# Editing an antibody Fv against holo-[acyl-carrier-protein] synthase

The site on this Chloroflexota holo-[acyl-carrier-protein] synthase poses a problem of mixed chemistry. Its largely helical surface sets arginines and glutamates beside small polar residues and hydrophobic side chains, and a binder has to accommodate them all at once. Every structure and outcome here is computed, and none has been confirmed by experiment.

Target: MKIASGVDLVEIERFESALSRHGNRLLERVFTTAELEEAGNHPASLAARFAAKEAVAKALGTGIGPVSWREIEIRRGSARQPLLSLHGAAAQLSADLGLVHWSISLSHSQETAVAVAFAVGD

Starting Fv: VH: EVQLQQSGPELVKPGASVKMSCKASGYDMKEYFLHWVKQKPGQGLEWIGFIFAAVNWIKYNEKFKGKATLTSDKSSSTAYMELSSLTSKDSAVYYCARLPNEESEFDYWGQGTTLTVSS VL: DVLMTQTPLSLPVSLGDQASISCRSSQSFLKDEFDTFIEWYLQKPGQSPKLLIYKISERASGVPDRFSGSGSGTDFTLKISRVEAEDLGVYYCFQSYQLPLTFGGGTKLEIK

A model of the two together, with the target as the first chain:
Amino acid sequence: MKIASGVDLVEIERFESALSRHGNRLLERVFTTAELEEAGNHPASLAARFAAKEAVAKALGTGIGPVSWREIEIRRGSARQPLLSLHGAAAQLSADLGLVHWSISLSHSQETAVAVAFAVGD
Amino acid sequence: EVQLQQSGPELVKPGASVKMSCKASGYDMKEYFLHWVKQKPGQGLEWIGFIFAAVNWIKYNEKFKGKATLTSDKSSSTAYMELSSLTSKDSAVYYCARLPNEESEFDYWGQGTTLTVSS
Amino acid sequence: DVLMTQTPLSLPVSLGDQASISCRSSQSFLKDEFDTFIEWYLQKPGQSPKLLIYKISERASGVPDRFSGSGSGTDFTLKISRVEAEDLGVYYCFQSYQLPLTFGGGTKLEIK
């Protein structure tokens, strides 16, 4: 049985400052169109998804780089639950590691966004 | 050529409001954050806030919440700042600015709008 | 809020002198996934501020190599190796690590 986990914290005011210096191109590099439509202009929601992408990349053992931001997609299901979709290199790495089932959870306060990711396989 | 052109000087009475403009040319206003900065005569610089016109994302320095209101008109590539309930403490030069980033090492500043609040 | 404390407030120099301006932040800037922007601006009389240094040590386009920036943690320095008349004015450090964005109080470089 294989188990992987990752966690990430994002200070929302630091995240907003970074976005203010990088503009729309950073948003498009990190987030899919669907993610931006779901999170809108709500910084805490964007920060939480950013934290989730980092948490998943940590669980995969690489961090961002070998897998890209958009390859780790966080959507909202019909019951408002977070849904993880892995694409490209991130999906291949998950398969290579034998990580079959994923669970993610996101939360934020006024100041901090947090995400956790767990994966299990045989 | 990237240019930020600000509206002209304003002389107003206490208690009034003023709305000043910053017209962006030479680049797509939606792709960059636009910052506003206050400078009282003979004093330093103070960040007011920013606006990101693509999604109308606006953030204020807490000191200016309730004082400043940032808006934009994408069709005319113009950003606005409205200052309300003016007092003499609001007399200053106000700048709009586009700050450097990873893809552009250039800053662009408007020429400044001088606001004088006198009774 | 990140306070940027700039020293000295006034720096009288003779042309050709070396000048050094210090900026100290109230908190350390931790390296993370985003670039940290510590910048230096020069404002000449009657003009808007103009960028000299960004990302702590990178000279903006067209800035002479007599200007250099350095620092880490909480301590940042702007140096001018040989002051020229065109360098006179007020220098500001600036942080965009965390909202609200904040400037130092300024250093006036002037002829003694």
């Amino acid at each position: 049985m294989k188990i992987a986990s990752g966690v990430d914290l994002v200070e929302i005011e630091r995240f907003e400052s970074a976005l203010s210096r990088h503009g729309n191109r950073l948003l498009e590099r990190v987030f899919t169109t669907a993610e931006l439509e779901e999170a809108g202009n709500h910084p805490a929601s964007l920060a939480a998804r950013f934290a989730a992408k980092e948490a998943v990349a940590k669980a995969l053992g690489t961090g961002i780089g070998p897998v890209s931001w958009r390859e780790i997609e966080i959507r909202r299901g019909s019951a408002r639950q977070p849904l993880l979709s892995l694409h490209g290199a991130a999906a291949q790495l998950s398969a290579d590691l034998g990580l079959v089932h994923w669970s993610i959870s996101l939360s934020h306060s006024q100041e901090t966004a947090v995400a956790v990711a767990f994966a299990v396989g045989d | 050529e990237v240019q930020l052109q600000q509206s002209g000087p304003e002389l107003v009475k206490p208690g009034a409001s003023v709305k000043m403009s910053c017209k962006a040319s030479g680049y797509d206003m939606k792709e960059y954050f636009l910052h506003w900065v206050k400078q009282k005569p003979g004093q330093g610089l103070e960040w007011i806030g920013f606006i990101f016109a693509a999604v109308n994302w606006i953030k204020y320095n807490e000191k200016f919440k309730g004082k400043a209101t940032l808006t934009s008109d994408k069709s005319s590539s113009t950003a606005y700042m409205e200052l309300s309930s003016l007092t003499s403490k609001d007399s200053a030069v106000y700048y709009c600015a586009r700050l450097p980033n990873e893809e552009s090492e250039f800053d662009y500043w408007g020429q400044g709008t001088t606001l004088t609040v006198s009774s | 809020d990140v306070l940027m404390t700039q020293t000295p407030l006034s720096l009288p120099v003779s042309l050709g002198d070396q000048a050094s301006i210090s900026c100290r932040s109230s908190q350390s800037f931790l390296k993370d996934e985003f670039d940290t922007f510590i910048e230096w601006y020069l404002q000449k009389p009657g003009q808007s501020p103009k960028l000299l240094i960004y990302k702590i040590s990178e000279r903006a386009s067209g800035v002479p190599d007599r200007f250099s920036g350095s620092g880490s943690g909480t301590d940042f320095t702007l140096k001018i190796s040989r002051v020229e008349a065109e360098d006179l004015g007020v220098y500001y450090c600036f942080q965009s690590y965390q909202l609200p964005l904040t400037f130092g109080g300024g250093t006036k470089l002037e002829i003694k």

Numbering runs sequentially along each chain, not by an antibody scheme. Each mutant is built on the running best, initially the starting Fv, and compared with it.

## Light-chain E33R + E39K + Y97R + L99A

Light-chain E33 lies against the like-charged target E54, while light-chain E39 forms a salt bridge with target R21. Light-chain Y97 contacts target R14, and light-chain L99 rests on target E13, E16 and S17. The edits leave the predicted hold on the target far looser.

No reliable pose emerges. Placing cations at positions facing arginines may outweigh any relief near target E54, though no edit is isolated.

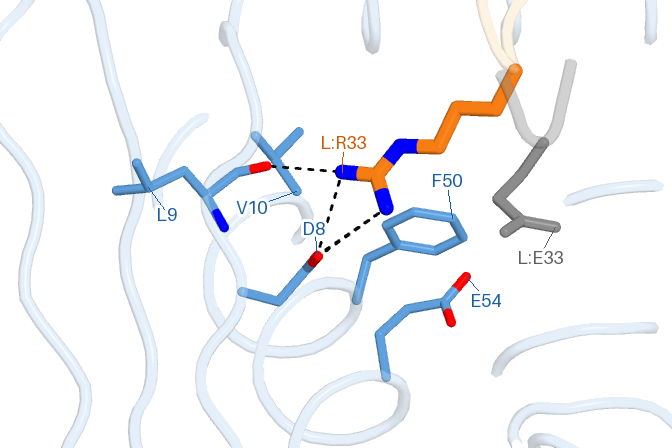
Light-chain E33R near target F50 and E54, with the old side chain gray, the new one orange and target residues blue. In every panel, a dashed line is a polar contact in that particular model; some don't hold up in repeat predictions, and the text doesn't count them.

## Light-chain E33F + L99V

The same light-chain E33, beside target E54, changes along with light-chain L99, which lies over target E13, E16 and S17. With this pair, the binder is expected to bind more tightly, and the mutant becomes the running best.

Light-chain F33 packs against target F15 and F50, and light-chain V99 makes a backbone-to-backbone hydrogen bond with target E13. Heavy-chain H35 also engages target S20, while heavy-chain E103 loses target R25. Trading charge repulsion for aromatic packing is a plausible reason, but the valine may contribute too.

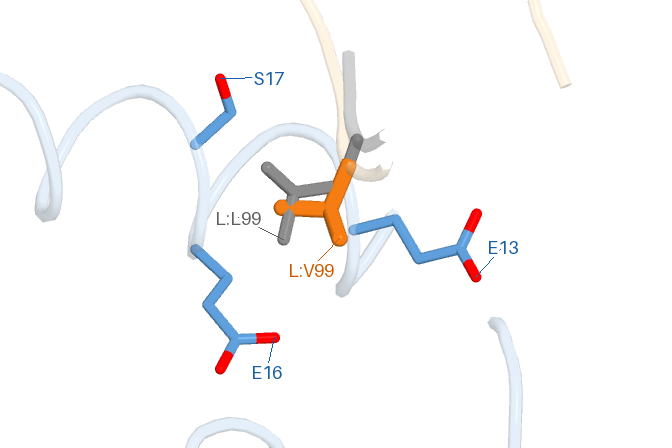
Light-chain L99V beside target E13, E16 and S17.

## Heavy-chain Y32E + N101R, light-chain F33V + V99Q

Heavy-chain Y32 grazes target H22 and G23, and heavy-chain N101 hydrogen-bonds to the backbone of target R21. Light-chain F33 covers target F15 and F50, and light-chain V99 meets target E13 and S17. The predicted effect on binding is severely detrimental.

The complex cannot be placed with confidence. An arginine beside target R21 and a smaller side chain on the aromatic patch are both suspects.

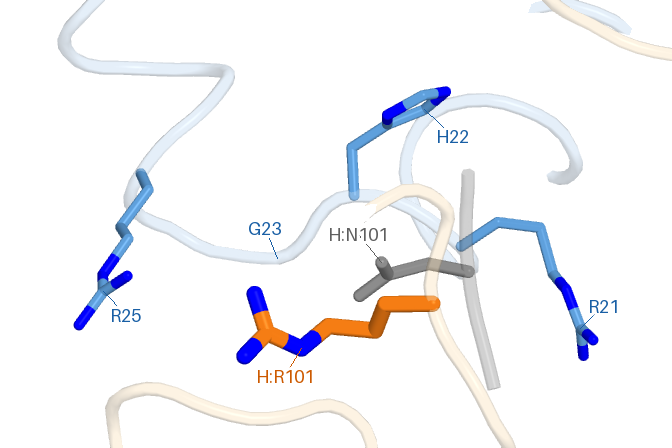
Heavy-chain N101R near target R21, H22 and R25.

## Heavy-chain E31K, light-chain F37R

Heavy-chain E31 hydrogen-bonds with target N24, and light-chain F37 lies against target R21. Once these edits are introduced, the modelled interaction weakens sharply.

There is no dependable pose to inspect. Both edits add positive charge toward an arginine-rich surface, so repulsion is a reasonable guess.

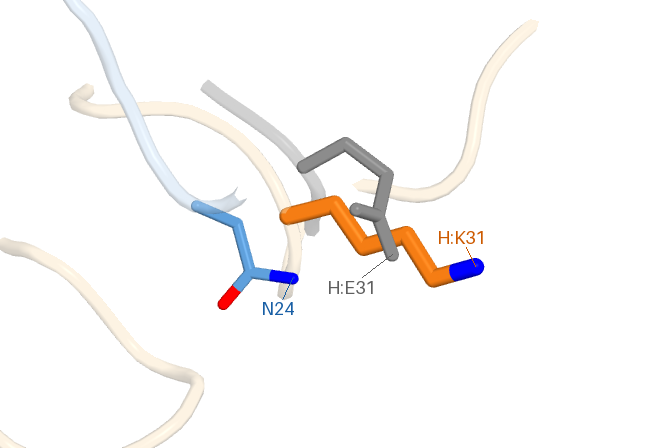
Heavy-chain E31K beside target N24.

## Heavy-chain E31S + K59R, light-chain F33M + Y97E

Heavy-chain E31 bonds to target N24, and heavy-chain K59 pairs with target E16. Light-chain F33 sits on target F15 and F50, and light-chain Y97 hydrogen-bonds to target R14. The predicted affinity of this mutant trails that of the running best.

The Fv docks differently. Heavy-chain S31 now reaches target E37, and heavy-chain R59 the backbone of target L19 and S20. Light-chain M33 meets target L26, and light-chain E97 pairs with target R29. These new partners apparently do not make up for the original arrangement.

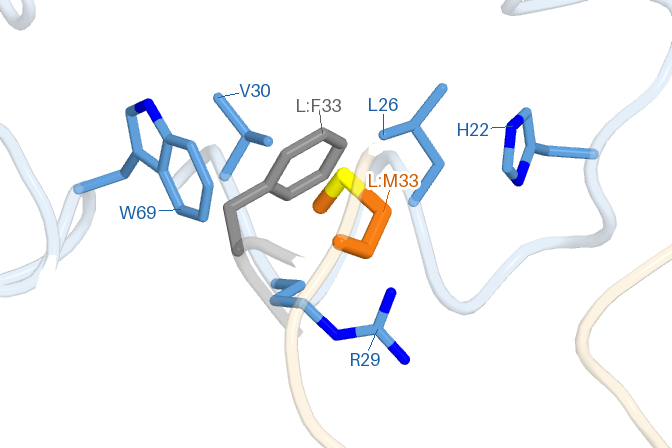
Light-chain F33M near target L26, V30 and W69, with the old binder laid onto the new pose.

## Light-chain L30V

Light-chain L30, whose backbone hydrogen-bonds to target R14, becomes valine. The computed outcome for binding is a decline.

The valine keeps no stable target contact. Light-chain E39 regains its salt bridge with target R21, but heavy-chain W57 loses its hydrogen bond to target E16. Since the old contact runs through the backbone, the β-branched side chain probably acts by reshaping CDR-L1.

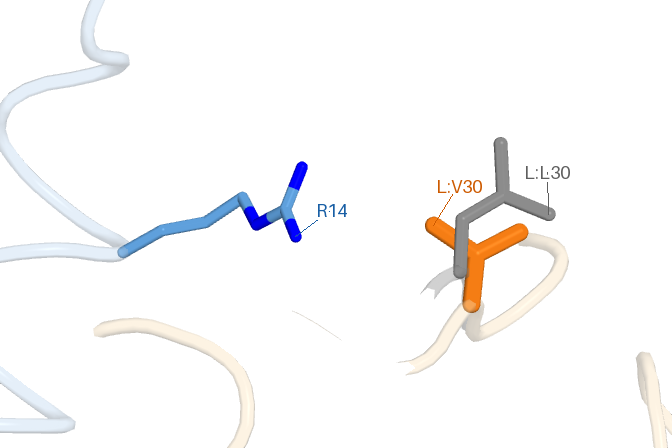
Light-chain L30V near target R14.

## Heavy-chain W57K, light-chain L30S + D32E + Y97F

Heavy-chain W57 hydrogen-bonds to target E16 and spreads over target L19, N41, P43 and L46. Light-chain L30, D32 and Y97 all engage target R14, the aspartate through a salt bridge. The edits leave the predicted grip much looser.

No trustworthy pose results. Lysine is unlikely to replace the broad face of an indole, but the simultaneous changes around target R14 could matter as much.

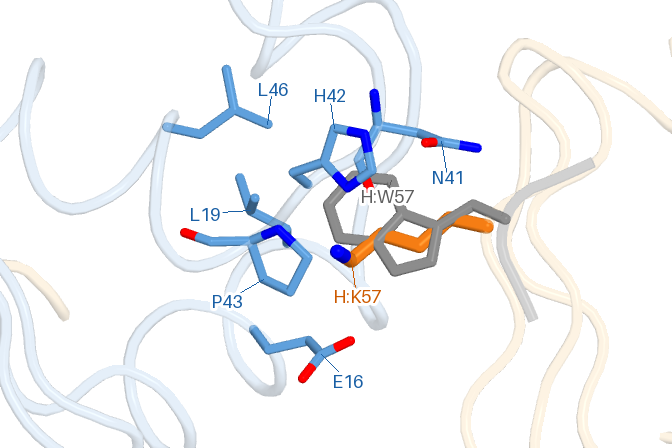
Heavy-chain W57K near target E16, L19, P43 and L46, with the mutant laid onto the earlier design's pose.

## Heavy-chain F50Y + F52W

Heavy-chain F50 packs against target E16 and S20, and heavy-chain F52 against target G23, N24 and L27. With these larger rings, the binder is expected to bind far less tightly.

Its position on the target becomes uncertain. The phenylalanines lie against serine and glycine, close to the target backbone, where an added hydroxyl or a second ring may not fit.

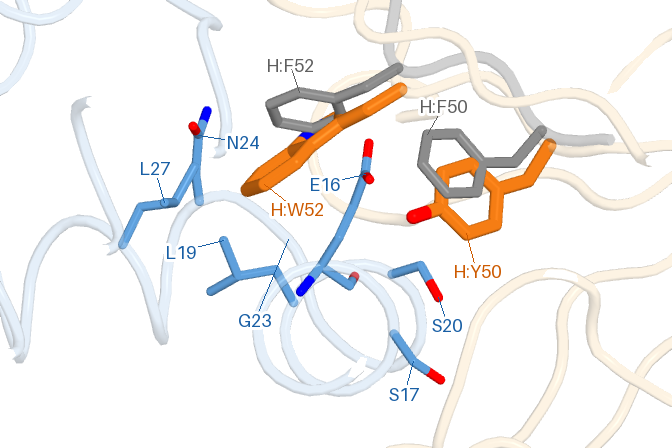
Heavy-chain F50Y + F52W near target E16, S20, G23 and N24, with the mutant laid onto the earlier design's pose.

## Light-chain L101S

Light-chain L101 only brushes target S17 and S20. The modelled effect of serine here is strongly detrimental.

No convincing pose remains, which such faint contacts do not explain. A side chain this short may leave a gap where the heavy and light chains meet.

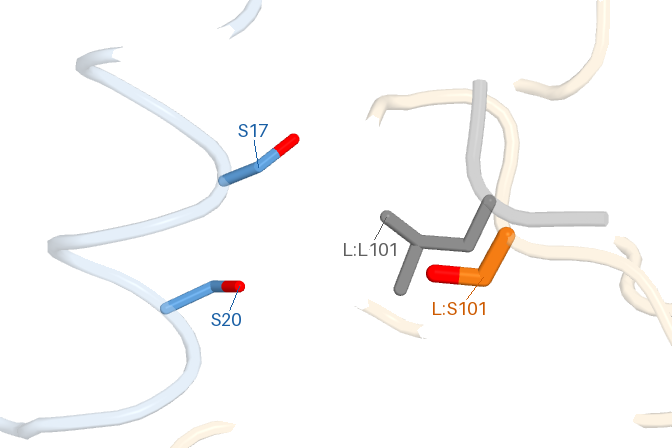
Light-chain L101S near target S17 and S20.

## Heavy-chain P100V

Heavy-chain P100, in CDR-H3, makes only marginal contact with target R21. Once valine is introduced, the predicted interaction strengthens, and this mutant becomes the running best.

The valine itself stays marginal. Elsewhere, heavy-chain F33 gains a backbone hydrogen bond with target H22, light-chain F34 reaches target W69, and light-chain D35 pairs with target R21. Removing proline's constraint may let the loops settle differently.

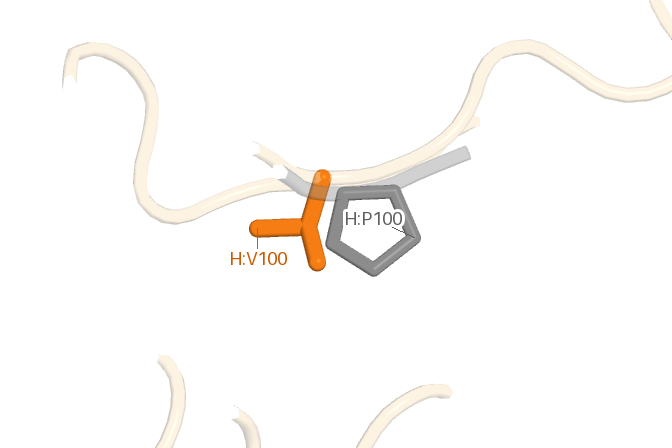
Heavy-chain P100V, with no target residue close enough to be drawn.

## Heavy-chain E31D + V55N, light-chain Q98K + L101Q

Heavy-chain E31 bonds with target N24, and heavy-chain V55 contacts target N41. Light-chain Q98 lies on target E13 and R14, while light-chain L101 skims target S17 and S20. The predicted affinity exceeds that of the running best, so all these edits carry forward.

Light-chain Q101 now hydrogen-bonds to both serines, and the backbone of heavy-chain K30 picks up target N24. The other edited positions keep their partners. Glutamine offers length that serine lacks and polarity that leucine lacks, making it a likely contributor, though it is not tested alone.

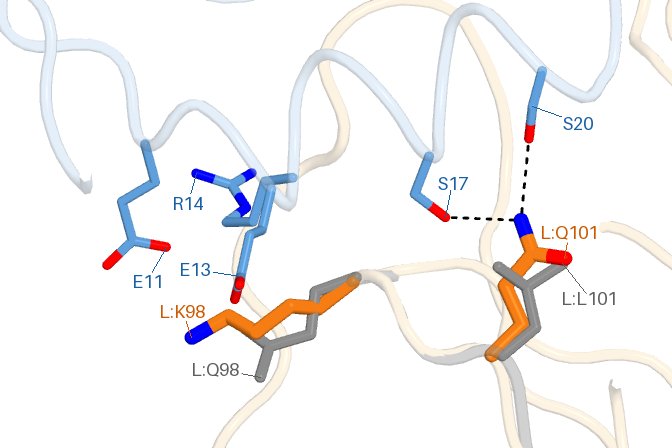
Light-chain Q98K + L101Q near target E13, R14, S17 and S20.

## Heavy-chain F52N

Heavy-chain F52, lying across target G23, N24 and L27, becomes asparagine. The predicted result is a decline in binding.

The new amide hydrogen-bonds to target N24, but the ring's packing is gone, and heavy-chain D31 loses a hydrogen bond to that same residue. This stretch seems to suit a flat hydrophobic cover of about phenylalanine's size.

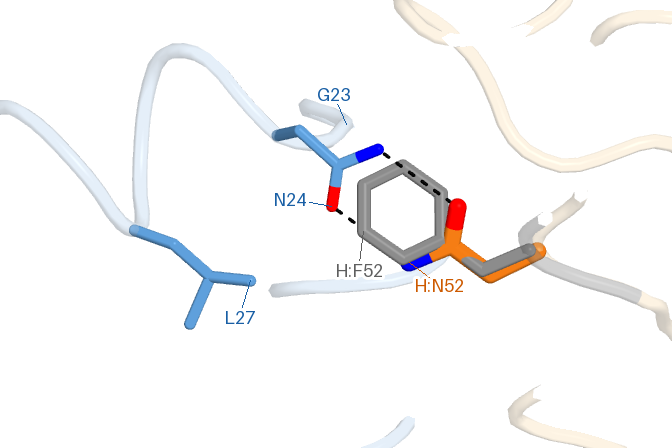
Heavy-chain F52N beside target G23, N24 and L27.

## Heavy-chain N55D + E103D, light-chain F33G + Y97F

Heavy-chain N55 contacts target N41, and heavy-chain E103 pairs with target R29. Light-chain F33 by now packs against target V10, R14, F15, A18 and F50, and light-chain Y97 bonds to target R14. The edits leave the computed hold far looser.

Heavy-chain D55 and light-chain F97 keep their partners, and heavy-chain D103 shifts its salt bridge to target R25. Light-chain G33 has no lasting contact, and heavy-chain K30 and D31 lose their bonds to target N24. The vacated hydrophobic patch is the likeliest cause, though not an isolated one.

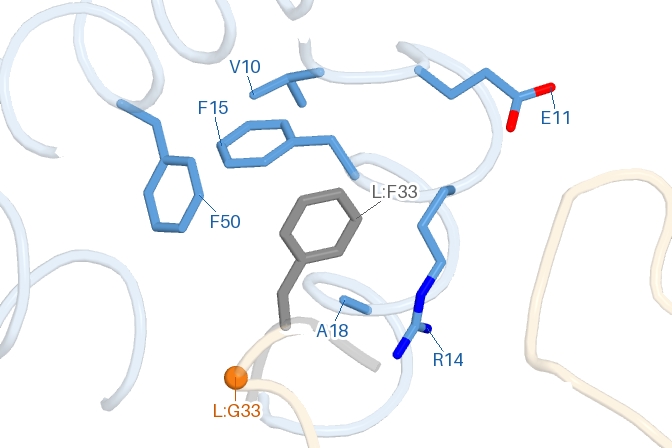
Light-chain F33G near target V10, F15, A18 and F50.

## Heavy-chain L99W

Heavy-chain L99 rests against target R21. With tryptophan in its place, the binder is expected to bind much less tightly.

No well-defined pose is found. Heavy-chain and light-chain residues already surround this arginine, so the indole probably lacks room.

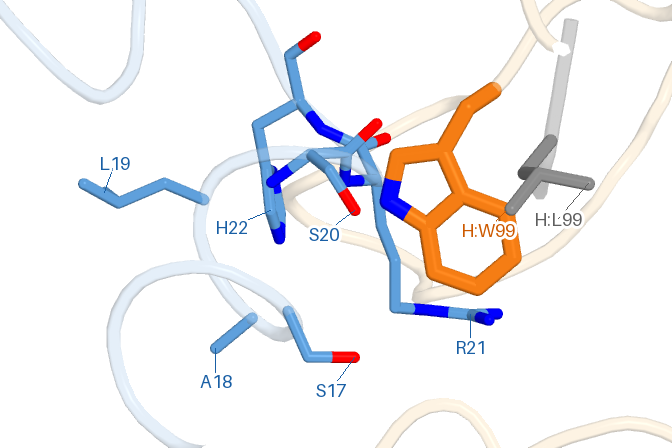
Heavy-chain L99W near target S20, R21 and H22, with the mutant laid onto the earlier design's pose.

## Heavy-chain E103Y, light-chain F34R

Heavy-chain E103 lies on target R25 and forms a salt bridge with target R29. Light-chain F34 nestles among target F15, A18, L19, L26, V30, F50 and W69. The predicted effect of the pair is detrimental.

Heavy-chain Y103 keeps both arginines, with a hydrogen bond replacing the salt bridge. Light-chain R34 finds no steady partner, presumably because a charged group is ill suited to that nonpolar pocket. Either loss could contribute.

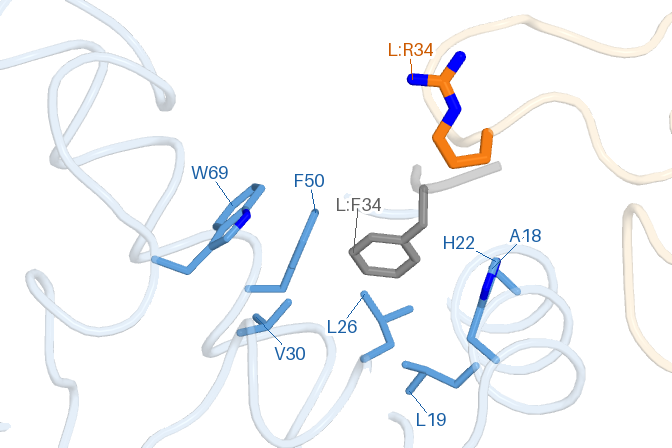
Light-chain F34R near target L19, L26, V30, F50 and W69.

## Light-chain D35T

Light-chain D35 forms a salt bridge with target R21 and a hydrogen bond with target H22. Once threonine is introduced, the modelled interaction persists essentially unaltered, and the running best stands.

The threonine keeps neither contact, while light-chain D32 pairs with target R14 and heavy-chain E102 packs on target H22. These gains may compensate, or the original salt bridge may add little.

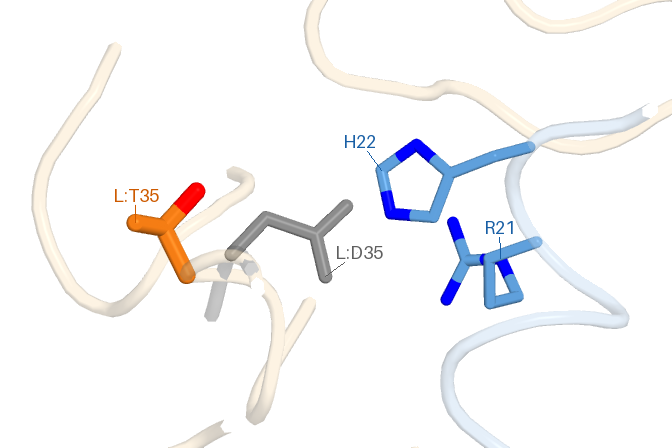
Light-chain D35T near target R21 and H22.

## Heavy-chain V100A, light-chain D35N

Heavy-chain V100 lies at the fringe of target R21, and light-chain D35 engages target R21 and H22. The predicted affinity roughly equals that of the running best, which is retained.

Heavy-chain A100 bonds to target R21 through its backbone, and light-chain N35 makes no persistent contact. The aspartate again looks dispensable, and alanine appears to serve about as well as valine.

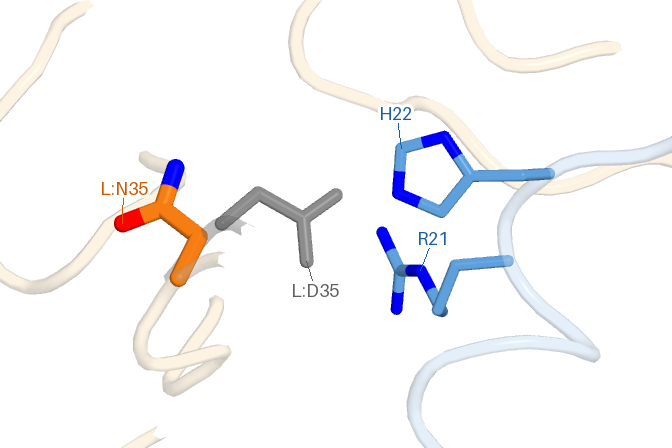
Light-chain D35N near target R21 and H22.

## What this target wants from a binder

The overall best carries heavy-chain E31D + V55N + P100V and light-chain E33F + Q98K + L99V + L101Q. It is predicted to bind far better than the starting Fv, with a confidently modelled interface.

Final Fv: VH: EVQLQQSGPELVKPGASVKMSCKASGYDMKDYFLHWVKQKPGQGLEWIGFIFAANNWIKYNEKFKGKATLTSDKSSSTAYMELSSLTSKDSAVYYCARLVNEESEFDYWGQGTTLTVSS VL: DVLMTQTPLSLPVSLGDQASISCRSSQSFLKDFFDTFIEWYLQKPGQSPKLLIYKISERASGVPDRFSGSGSGTDFTLKISRVEAEDLGVYYCFQSYKVPQTFGGGTKLEIK

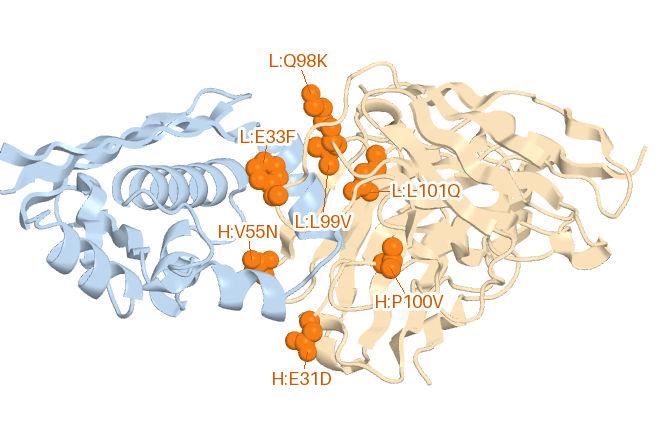
The final complex, with the target pale blue, the binder pale orange and side chains that differ from the start as orange spheres.

The predictions favor aromatic packing on the hydrophobic surface around target F15 and F50, supplied by light-chain F33 and F34. They also favor keeping heavy-chain W57 over target L19, P43 and L46, and heavy-chain F50 and F52 along the stretch from target E16 to L27. Of these, only heavy-chain position 52 is tested alone.

Among the polar contacts, the favored design offers light-chain Q101 to target S17 and S20, heavy-chain D31 to target N24, and light-chain Y97 to target R14. Heavy-chain K59 and E103 complement target E16 and R29, whereas the charge at light-chain position 35 appears optional. Loop shape seems to count as well: the predictions prefer leucine to valine at light-chain position 30, and valine to proline at heavy-chain position 100.

They disfavor tryptophan at heavy-chain position 99, serine at light-chain position 101 and asparagine at heavy-chain position 52. On evidence from combined edits, they also argue against enlarging the CDR-H2 phenylalanines together, stripping the rings from light-chain positions 33 and 34, and adding positive charge near target R21.